Design review of an antibody Fv against an HMA domain-containing protein

Target, an HMA domain-containing protein: MKKVMKIEGMSCGHCQARVEKALSEINGVTAKVNLGKKEAVIEYSSDIKDDVFVNAVTEAGYEVVSIAEKKGLFGR

Starting heavy and light chains, each numbered sequentially: VH: QVQLVQSGAEVKKPGASVKVSCKAFGYTLKYLVFHWVRQAPGQGLEWVGWIVLYTGYTNYAQKFQGRVTMTRDTSISTAYMELSRLRSDDTAVYYCARLSVGPTSPSIWGQGTMVTVSS VL: DIQMTQSPSSVSASVGDRVTIACRASESIYDRLNWYQQRPGKAPQLLIYAATSLYSGVPSRFSGSGSGTDFTLTINSLQPEDFATYYCQQDYSRPWTFGGGTKLEIK

Folding the sequences together gives this model.
């Protein structure tokens, strides 16, 4: 299961690492940040509410703009 | 444009509680974080805590833990801060604000709410 | 808690002067430093975010510099409307903390 989160306030690679760490501390979750797109791609293995991801990033000191399901790569 | 409008001034006795409201107008962001910051007369700014409007997630400065409660009503885009067991050194202007800033997100402060605690 | 130390606590200067205000964090906050201006009786207003980024609508005479623990706000060619108190604030680690403020008085 994958979601894309749009995030404001990430200015450098340190910010990338902080957001990735905050999300990855959630059990069954990995995340990769793209600074250029201002996005995190969140991979997770169990049914997790969006609020959990939003709160983790907010706790790290960054602003969540939106979160949405990532469409499957094979659907194209 | 987003505006933050706060409730009016309050006069309280020591030991009472106060509840300040902050209503957002022109608001489109689901995950807006409402920060509360206070300023005692002639003094500097002090962060009290935040609440995320849509999730209800709160974080309080340790100094206020156990005395402050932040809530919200998403149906009217309003955040609340309640401070209990008031003492004279809680006399301050209490601001709600959006402190975090991105290129597309404005920084916005409410007008402030004076809370006076006197016997 | 991350302590933010501002200096000086006050400064008197003339219109046209260059003024610098220092802010020091008790530990590295990278670029997570904001500057606010507060005029008497008004709410604070953002000037600089992410240490060096000028907020929209803020005059170019304001600039921020520094990273890590040592930061500076500079006002070039001071104007009468710059009479205010200035605060730095870190948003790296909770609780968000402010410097003690620098009161700028126009001679």
């Amino acid at each position: 299961m994958k979601k894309v989160m749009k995030i404001e306030g990430m200015s450098c690679g340190h910010c990338q690492a902080r957001v990735e760490k905050a999300l990855s501390e959630i059990n069954g979750v990995t995340a990769k940040v793209n600074l250029g797109k201002k996005e995190a791609v969140i991979e997770y293995s169990s049914d997790i509410k969006d609020d959990v991801f939003v709160n983790a990033v907010t706790e790290a000191g960054y602003e969540v703009v939106s979160i949405a399901e990532k469409k499957g790569l094979f659907g194209r | 444009q987003v505006q933050l409008v706060q409730s009016g001034a309050e006069v309280k006795k020591p030991g009472a509680s106060v509840k300040v409201s902050c209503k957002a107008f022109g608001y489109t962001l689901k995950y807006l974080v409402f920060h509360w910051v206070r300023q005692a007369p002639g003094q500097g700014l002090e962060w009290v805590g935040w609440i995320v409007l849509y999730t209800g997630y709160t974080n309080y400065a340790q100094k206020f833990q156990g005395r402050v409660t932040m809530t919200r009503d998403t149906s009217i885009s309003t955040a609340y801060m309640e401070l209990s067991r008031l003492r004279s050194d809680d006399t301050a202007v209490y601001y709600c604000a959006r402190l975090s800033v991105g290129p597309t997100s404005p920084s916005i402060w409410g007008q402030g709410t004076m809370v006076t605690v006197s016997s | 808690d991350i302590q933010m130390t501002q200096s000086p606590s006050s400064v008197s200067a003339s219109v046209g002067d260059r003024v610098t205000i220092a802010c020091r964090a008790s530990e590295s906050i990278y670029d997570r430093l904001n500057w606010y201006q507060q005029r008497p009786g008004k709410a604070p207003q953002l000037l600089i975010y992410a240490a060096t980024s000028l907020y929209s609508g803020v005059p170019s005479r304001f600039s921020g510099s520094g990273s890590g623990t040592d930061f500076t706000l500079t006002i070039n060619s001071l104007q009468p409307e710059d009479f205010a108190t200035y605060y730095c604030q870190q948003d790296y680690s909770r609780p968000w903390t402010f410097g003690g403020g620098t009161k700028l008085e126009i001679k």

All structures and binding outcomes here are predicted rather than measured.

Variant 1. Swapping heavy tyrosine 57 to isoleucine and light tyrosine 30 to leucine makes predicted binding far inferior to that of the start, which remains the working design. The replacements still rest against target Asn55 and His14, respectively, but isoleucine has no hydroxyl to keep the hydrogen bond to target Glu59. Light Tyr92 also loses its hydrogen bond to target His14, and light Arg94 its packing against target Glu59. Either swap could be responsible.

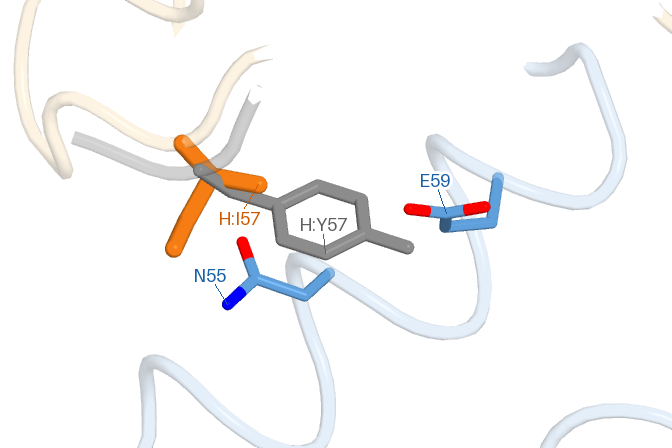
Heavy tyrosine 57 to isoleucine beside target Asn55 and Glu59, with the old side chain gray, the new one orange and target residues blue. The close-ups each come from a single predicted structure, whose polar contacts are dashed; the text counts only contacts that most of the models share.

Variant 2. Here heavy leucine 29 to lysine and heavy glycine 102 to histidine keep modelled binding about steady, and neither is retained. Heavy position 29 goes from grazing target Glu63 and Val65 to grazing only the valine. The histidine lies against target Glu8 and Gly9, where glycine hardly reached Glu8, but the added contact brings no evident net benefit.

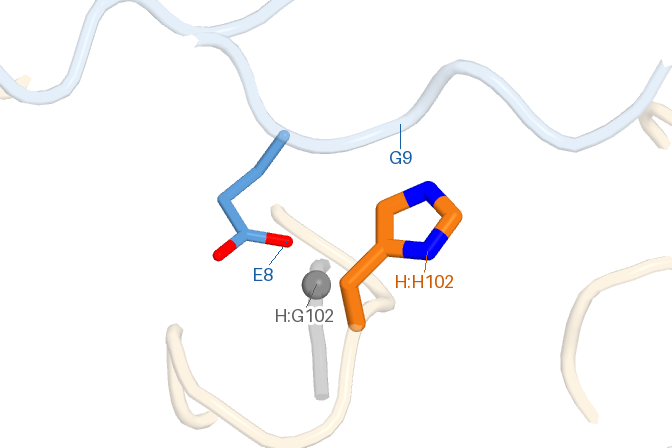
Heavy glycine 102 to histidine beside target Glu8 and Gly9.

Variant 3. Once heavy threonine 55 to histidine and light arginine 94 to leucine are introduced, the predicted interaction weakens. Histidine stays against target Asp51 but drops threonine's hydrogen bond to target Asn55. Leucine cannot replace arginine's salt bridge to target Glu59, which also loses its hydrogen bond from heavy Tyr57. Stripping polar partners from this target helix probably explains the decline.

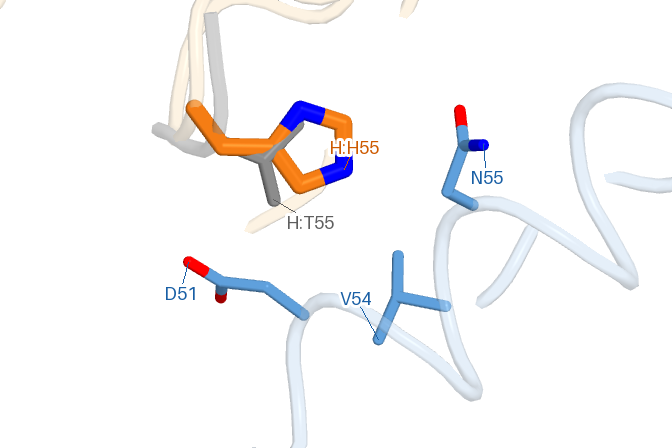
Heavy threonine 55 to histidine near target Asp51, Val54 and Asn55.

Variant 4. As I read the predictions, heavy valine 33 to glutamine with light tyrosine 30 to leucine is a large loss for binding. In the working design, the valine skims target Thr58 and the tyrosine leans on target His14. The variant cannot be placed reliably on the target, so there are no new contacts to explain the loss.

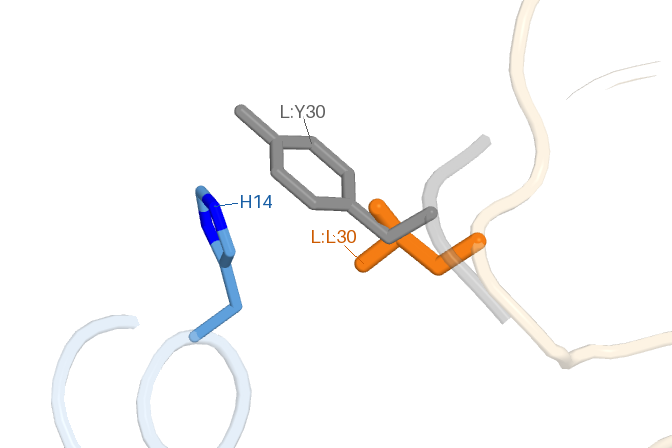
Light tyrosine 30 to leucine beside target His14.

Variant 5. For the variant combining heavy tyrosine 31 to asparagine and light tyrosine 92 to lysine, computed binding is far weaker than the working design's. Heavy Tyr31 covers a hydrophobic patch of target Val54, Val64 and Ile67, while light Tyr92 packs and hydrogen-bonds with target His14 and Arg18. No dependable complex emerges after the swaps. Asparagine may be too small and polar for the patch, and lysine may repel target Arg18.

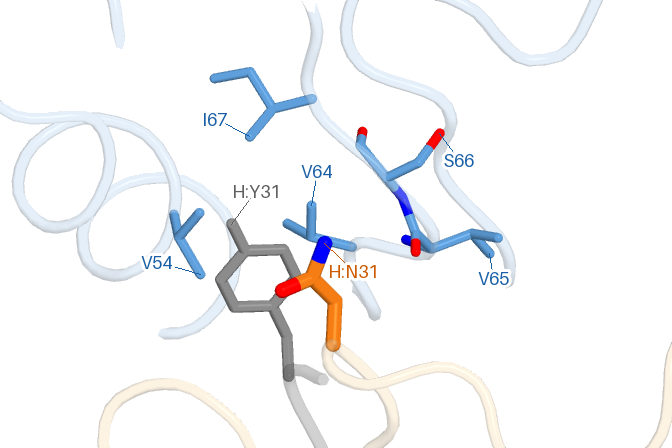
Heavy tyrosine 31 to asparagine near target Val54, Val64 and Ile67.

Variant 6. With heavy threonine 55 to aspartate and heavy arginine 98 to leucine, the binder is expected to associate far less readily than the working design. The threonine hydrogen-bonds to target Asn55, and the arginine forms a salt bridge with target Glu63. The variant's placement is uncertain, but charge offers an explanation: aspartate would sit near target Asp51, and leucine offers target Glu63 no polar partner.

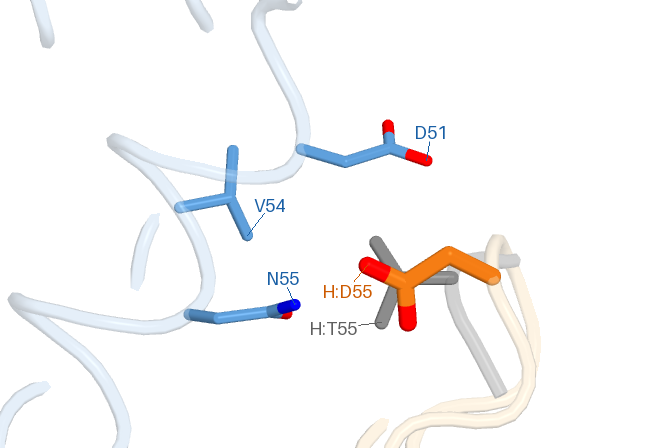
Heavy threonine 55 to aspartate, overlaid on the earlier design's pose, near target Asp51, Val54 and Asn55.

Variant 7. In terms of predicted binding, heavy valine 52 to asparagine and light tyrosine 30 to threonine leave the binder inferior to the working design. Asparagine trades packing for a hydrogen bond at target Thr58, and threonine still meets target His14. Heavy CDR3 exchanges some bonds to target Glu8 and Glu63 for other contacts, while light Arg32 loses its bond to the target Gly61 backbone. Reduced nonpolar coverage at either swapped site may be the cost.

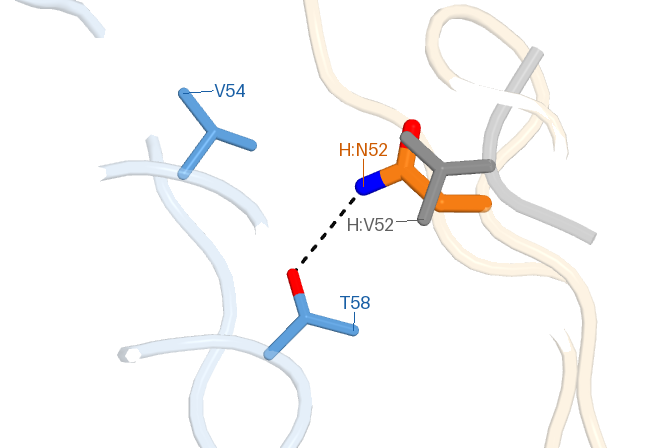
Heavy valine 52 to asparagine beside target Val54 and Thr58.

Variant 8. Here heavy valine 52 to isoleucine raises modelled binding, and the swap enters the working design. Both side chains sit against target Thr58, but isoleucine's extra carbon probably fills the space along the helix better. Heavy Val101 also gains packing against target Glu8 and Gly9, so part of the benefit may be indirect.

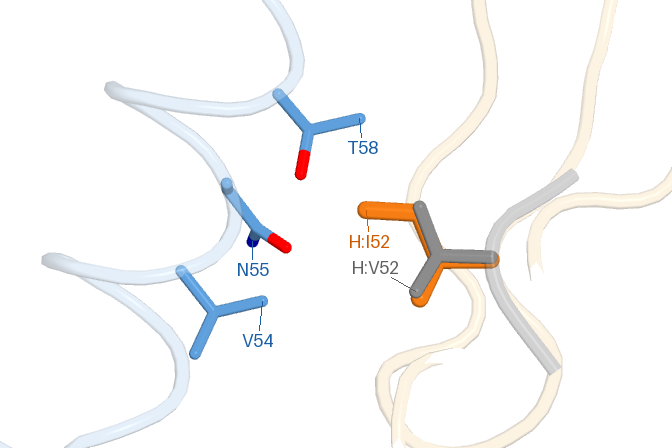
Heavy valine 52 to isoleucine beside target Val54, Asn55 and Thr58.

Variant 9. Once heavy threonine 28 to isoleucine, heavy valine 101 to asparagine and light aspartate 91 to glycine are introduced, the computed interaction strengthens, and all three carry forward. Heavy position 28 has no lasting target contact either way. Heavy Asn101 replaces valine's packing at target Glu8 and Gly9 with glancing contacts there and along target Gly61 to Glu63. Light Gly91 brushes target Gly61, whereas aspartate made no stable contact. Removing a negative charge near an acidic surface could help, but these contacts do not explain the gain or single out a swap.

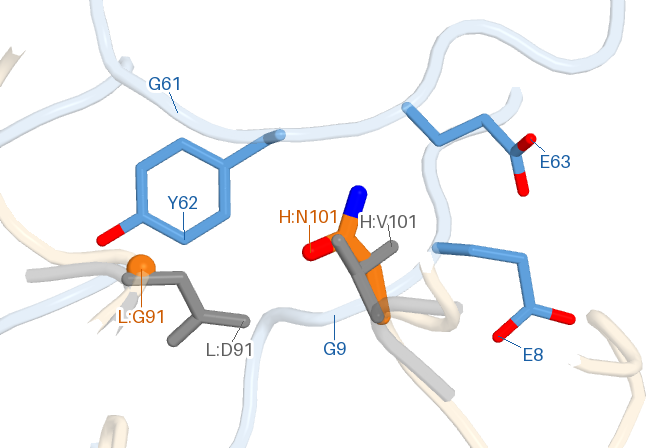
Heavy valine 101 to asparagine and light aspartate 91 to glycine near target Glu8, Gly9, Gly61, Tyr62 and Glu63.

Variant 10. The way I see it, heavy arginine 98 to histidine is roughly neutral for predicted binding, and the working design stands. The salt bridge to target Glu63 becomes a hydrogen bond, while target Glu8 gains packing from heavy Pro103 and a bond from the heavy Thr104 backbone. The salt bridge seems replaceable, perhaps because these contacts compensate.

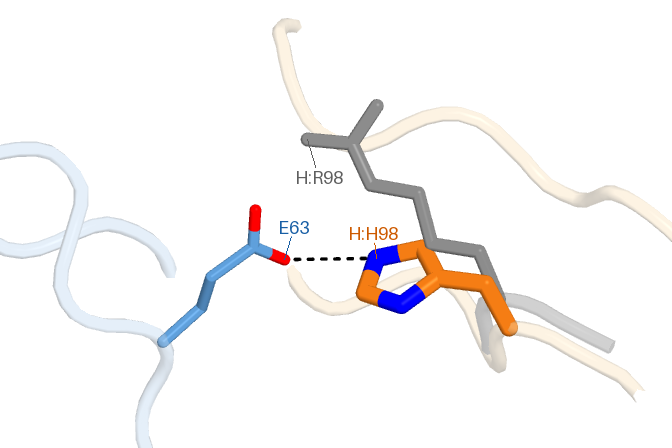
Heavy arginine 98 to histidine beside target Glu63.

Variant 11. The variant assessed here pairs heavy arginine 98 to histidine with light arginine 94 to asparagine, and its modelled binding is stronger than the working design's. Both swaps are kept. The contact changes of variant 10 recur, and light Asn94 hydrogen-bonds to the backbone of target Glu59 in place of arginine's salt bridge. Heavy Tyr57 loses its bond to that glutamate, and light Trp96 its packing against target Gly61. Since histidine alone changes little, asparagine appears to supply the gain in this pairing, possibly because a short side chain is easier to hold in place.

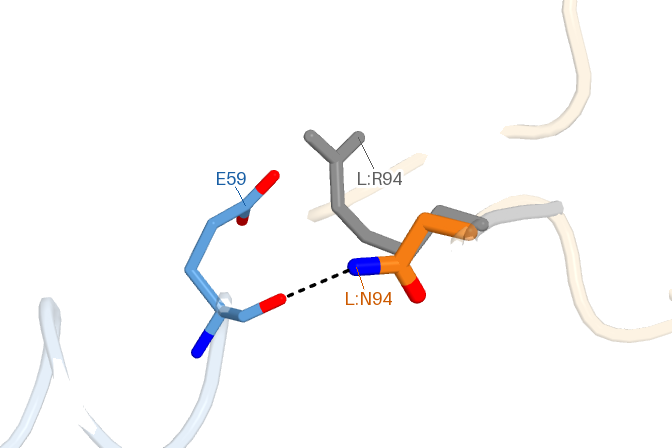
Light arginine 94 to asparagine beside target Glu59.

Variant 12. With heavy tyrosine 54 to glutamate, light tyrosine 92 to aspartate and light asparagine 94 to methionine, the binder is predicted to associate less readily than the working design. Heavy position 54 loses its faint contact with target Asp51. Light Asp92 gains a salt bridge to target Arg18 but gives up the ring's packing and the bond to target His14. Methionine forfeits the bond to the target Glu59 backbone. The new charge pair apparently cannot cover these losses.

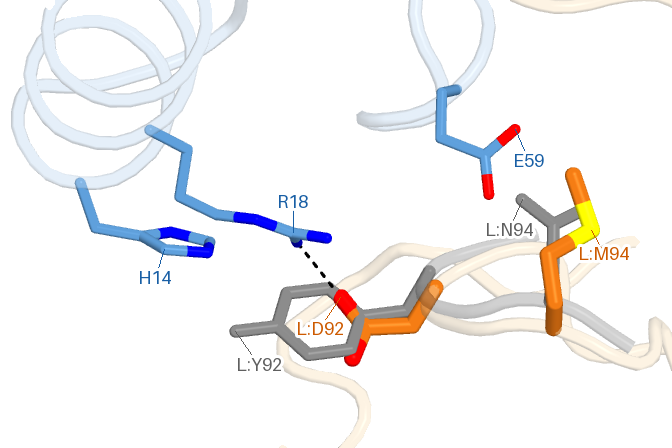
Light tyrosine 92 to aspartate and light asparagine 94 to methionine near target His14, Arg18 and Glu59.

Variant 13. In terms of computed binding, heavy leucine 29 to phenylalanine makes the binder inferior to the working design. The ring presses against target Val65, which leucine only grazes, and heavy Tyr31 gains contact with target Ser66. However, heavy Pro103 comes away from target Glu8. The bulkier residue may shift the heavy loops, favoring one target strand at another's expense.

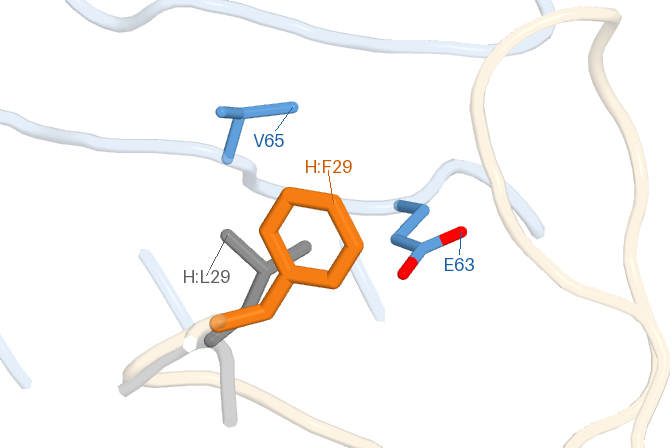
Heavy leucine 29 to phenylalanine beside target Glu63 and Val65.

Variant 14. Here heavy leucine 29 to phenylalanine, heavy proline 103 to arginine and light arginine 32 to aspartate sharply lower predicted binding. Phenylalanine now only skims the target, and heavy position 103 moves from target Glu8 to Gly9 and Ser11. Light Asp32 just reaches target His14, abandoning arginine's bonds to the target Gly9 and Gly61 backbones and its packing against target Tyr62. Heavy Asn101 and Thr104 also lose backbone bonds. Breaking this network plausibly adds to the cost of phenylalanine alone.

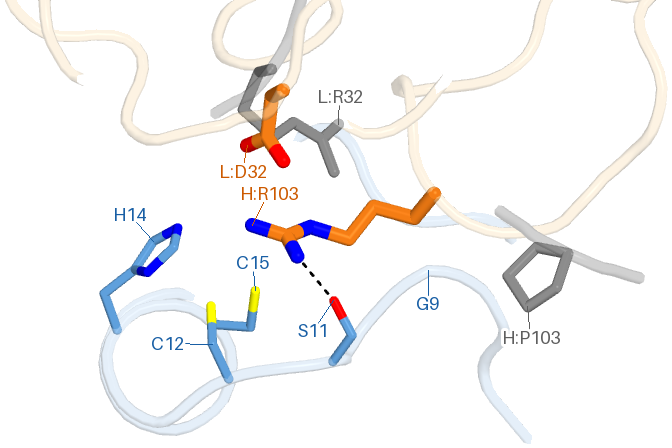
Heavy proline 103 to arginine and light arginine 32 to aspartate, with the old binder overlaid on the new pose, near target Gly9, Ser11 and His14.

Variant 15. Once heavy leucine 29 to methionine, heavy tyrosine 54 to asparagine and heavy threonine 104 to arginine are introduced, the modelled interaction weakens greatly. Methionine makes fuller contact with target Glu63 than leucine does, while asparagine loses tyrosine's slight touch on target Asp51. Arginine turns a hydrogen bond to target Glu8 into a salt bridge but approaches the positive target Lys38. That repulsion may contribute, as may heavy Asn101 losing its contacts with target Gly9 and Glu63.

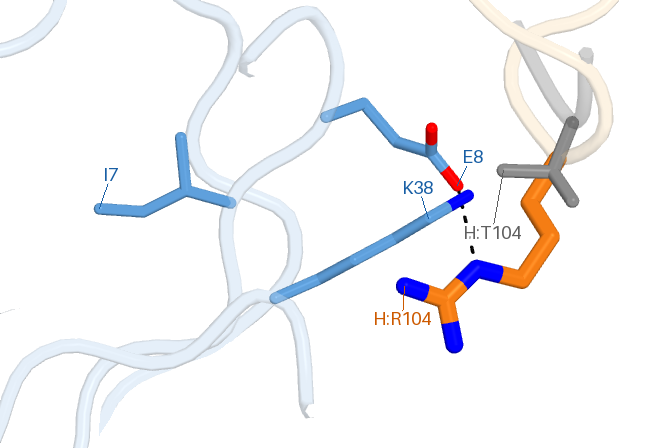
Heavy threonine 104 to arginine near target Ile7, Glu8 and Lys38.

The best design is variant 11, carrying heavy Ile28, Ile52, His98 and Asn101 with light Gly91 and Asn94. It is predicted to bind far better than the start, with a confidently modelled interface.

Its sequence: VH: QVQLVQSGAEVKKPGASVKVSCKAFGYILKYLVFHWVRQAPGQGLEWVGWIILYTGYTNYAQKFQGRVTMTRDTSISTAYMELSRLRSDDTAVYYCAHLSNGPTSPSIWGQGTMVTVSS VL: DIQMTQSPSSVSASVGDRVTIACRASESIYDRLNWYQQRPGKAPQLLIYAATSLYSGVPSRFSGSGSGTDFTLTINSLQPEDFATYYCQQGYSNPWTFGGGTKLEIK

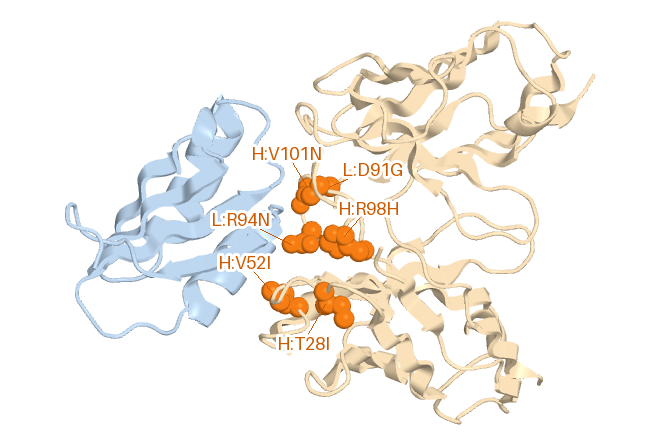
The final complex, with the target pale blue, the binder pale orange and side chains that differ from the start as orange spheres.

The predictions favor nonpolar coverage of two target sites: heavy Tyr31 over Val54, Val64 and Ile67, and heavy Ile52 against Thr58. They also favor light Tyr30 and Tyr92 around target His14. Compact hydrogen-bonding residues suit the polar sites: heavy Thr55 at target Asn55, light Asn94 at the target Glu59 backbone and heavy Thr104 at target Glu8. Heavy Asn101 and light Arg32 hold the backbones of target Gly9 and Gly61, while heavy position 98 can meet target Glu63 with histidine or arginine.

They disfavor phenylalanine at heavy 29 and, more tentatively, losing the interface tyrosines, replacing polar partners with nonpolar ones, or adding like charges beside target Asp51 or Lys38. An extra salt bridge is no guarantee of better predicted binding. Only heavy positions 29, 52 and 98 and light position 94 have single-swap comparisons, so the other preferences are inferred from combined swaps and modelled contacts.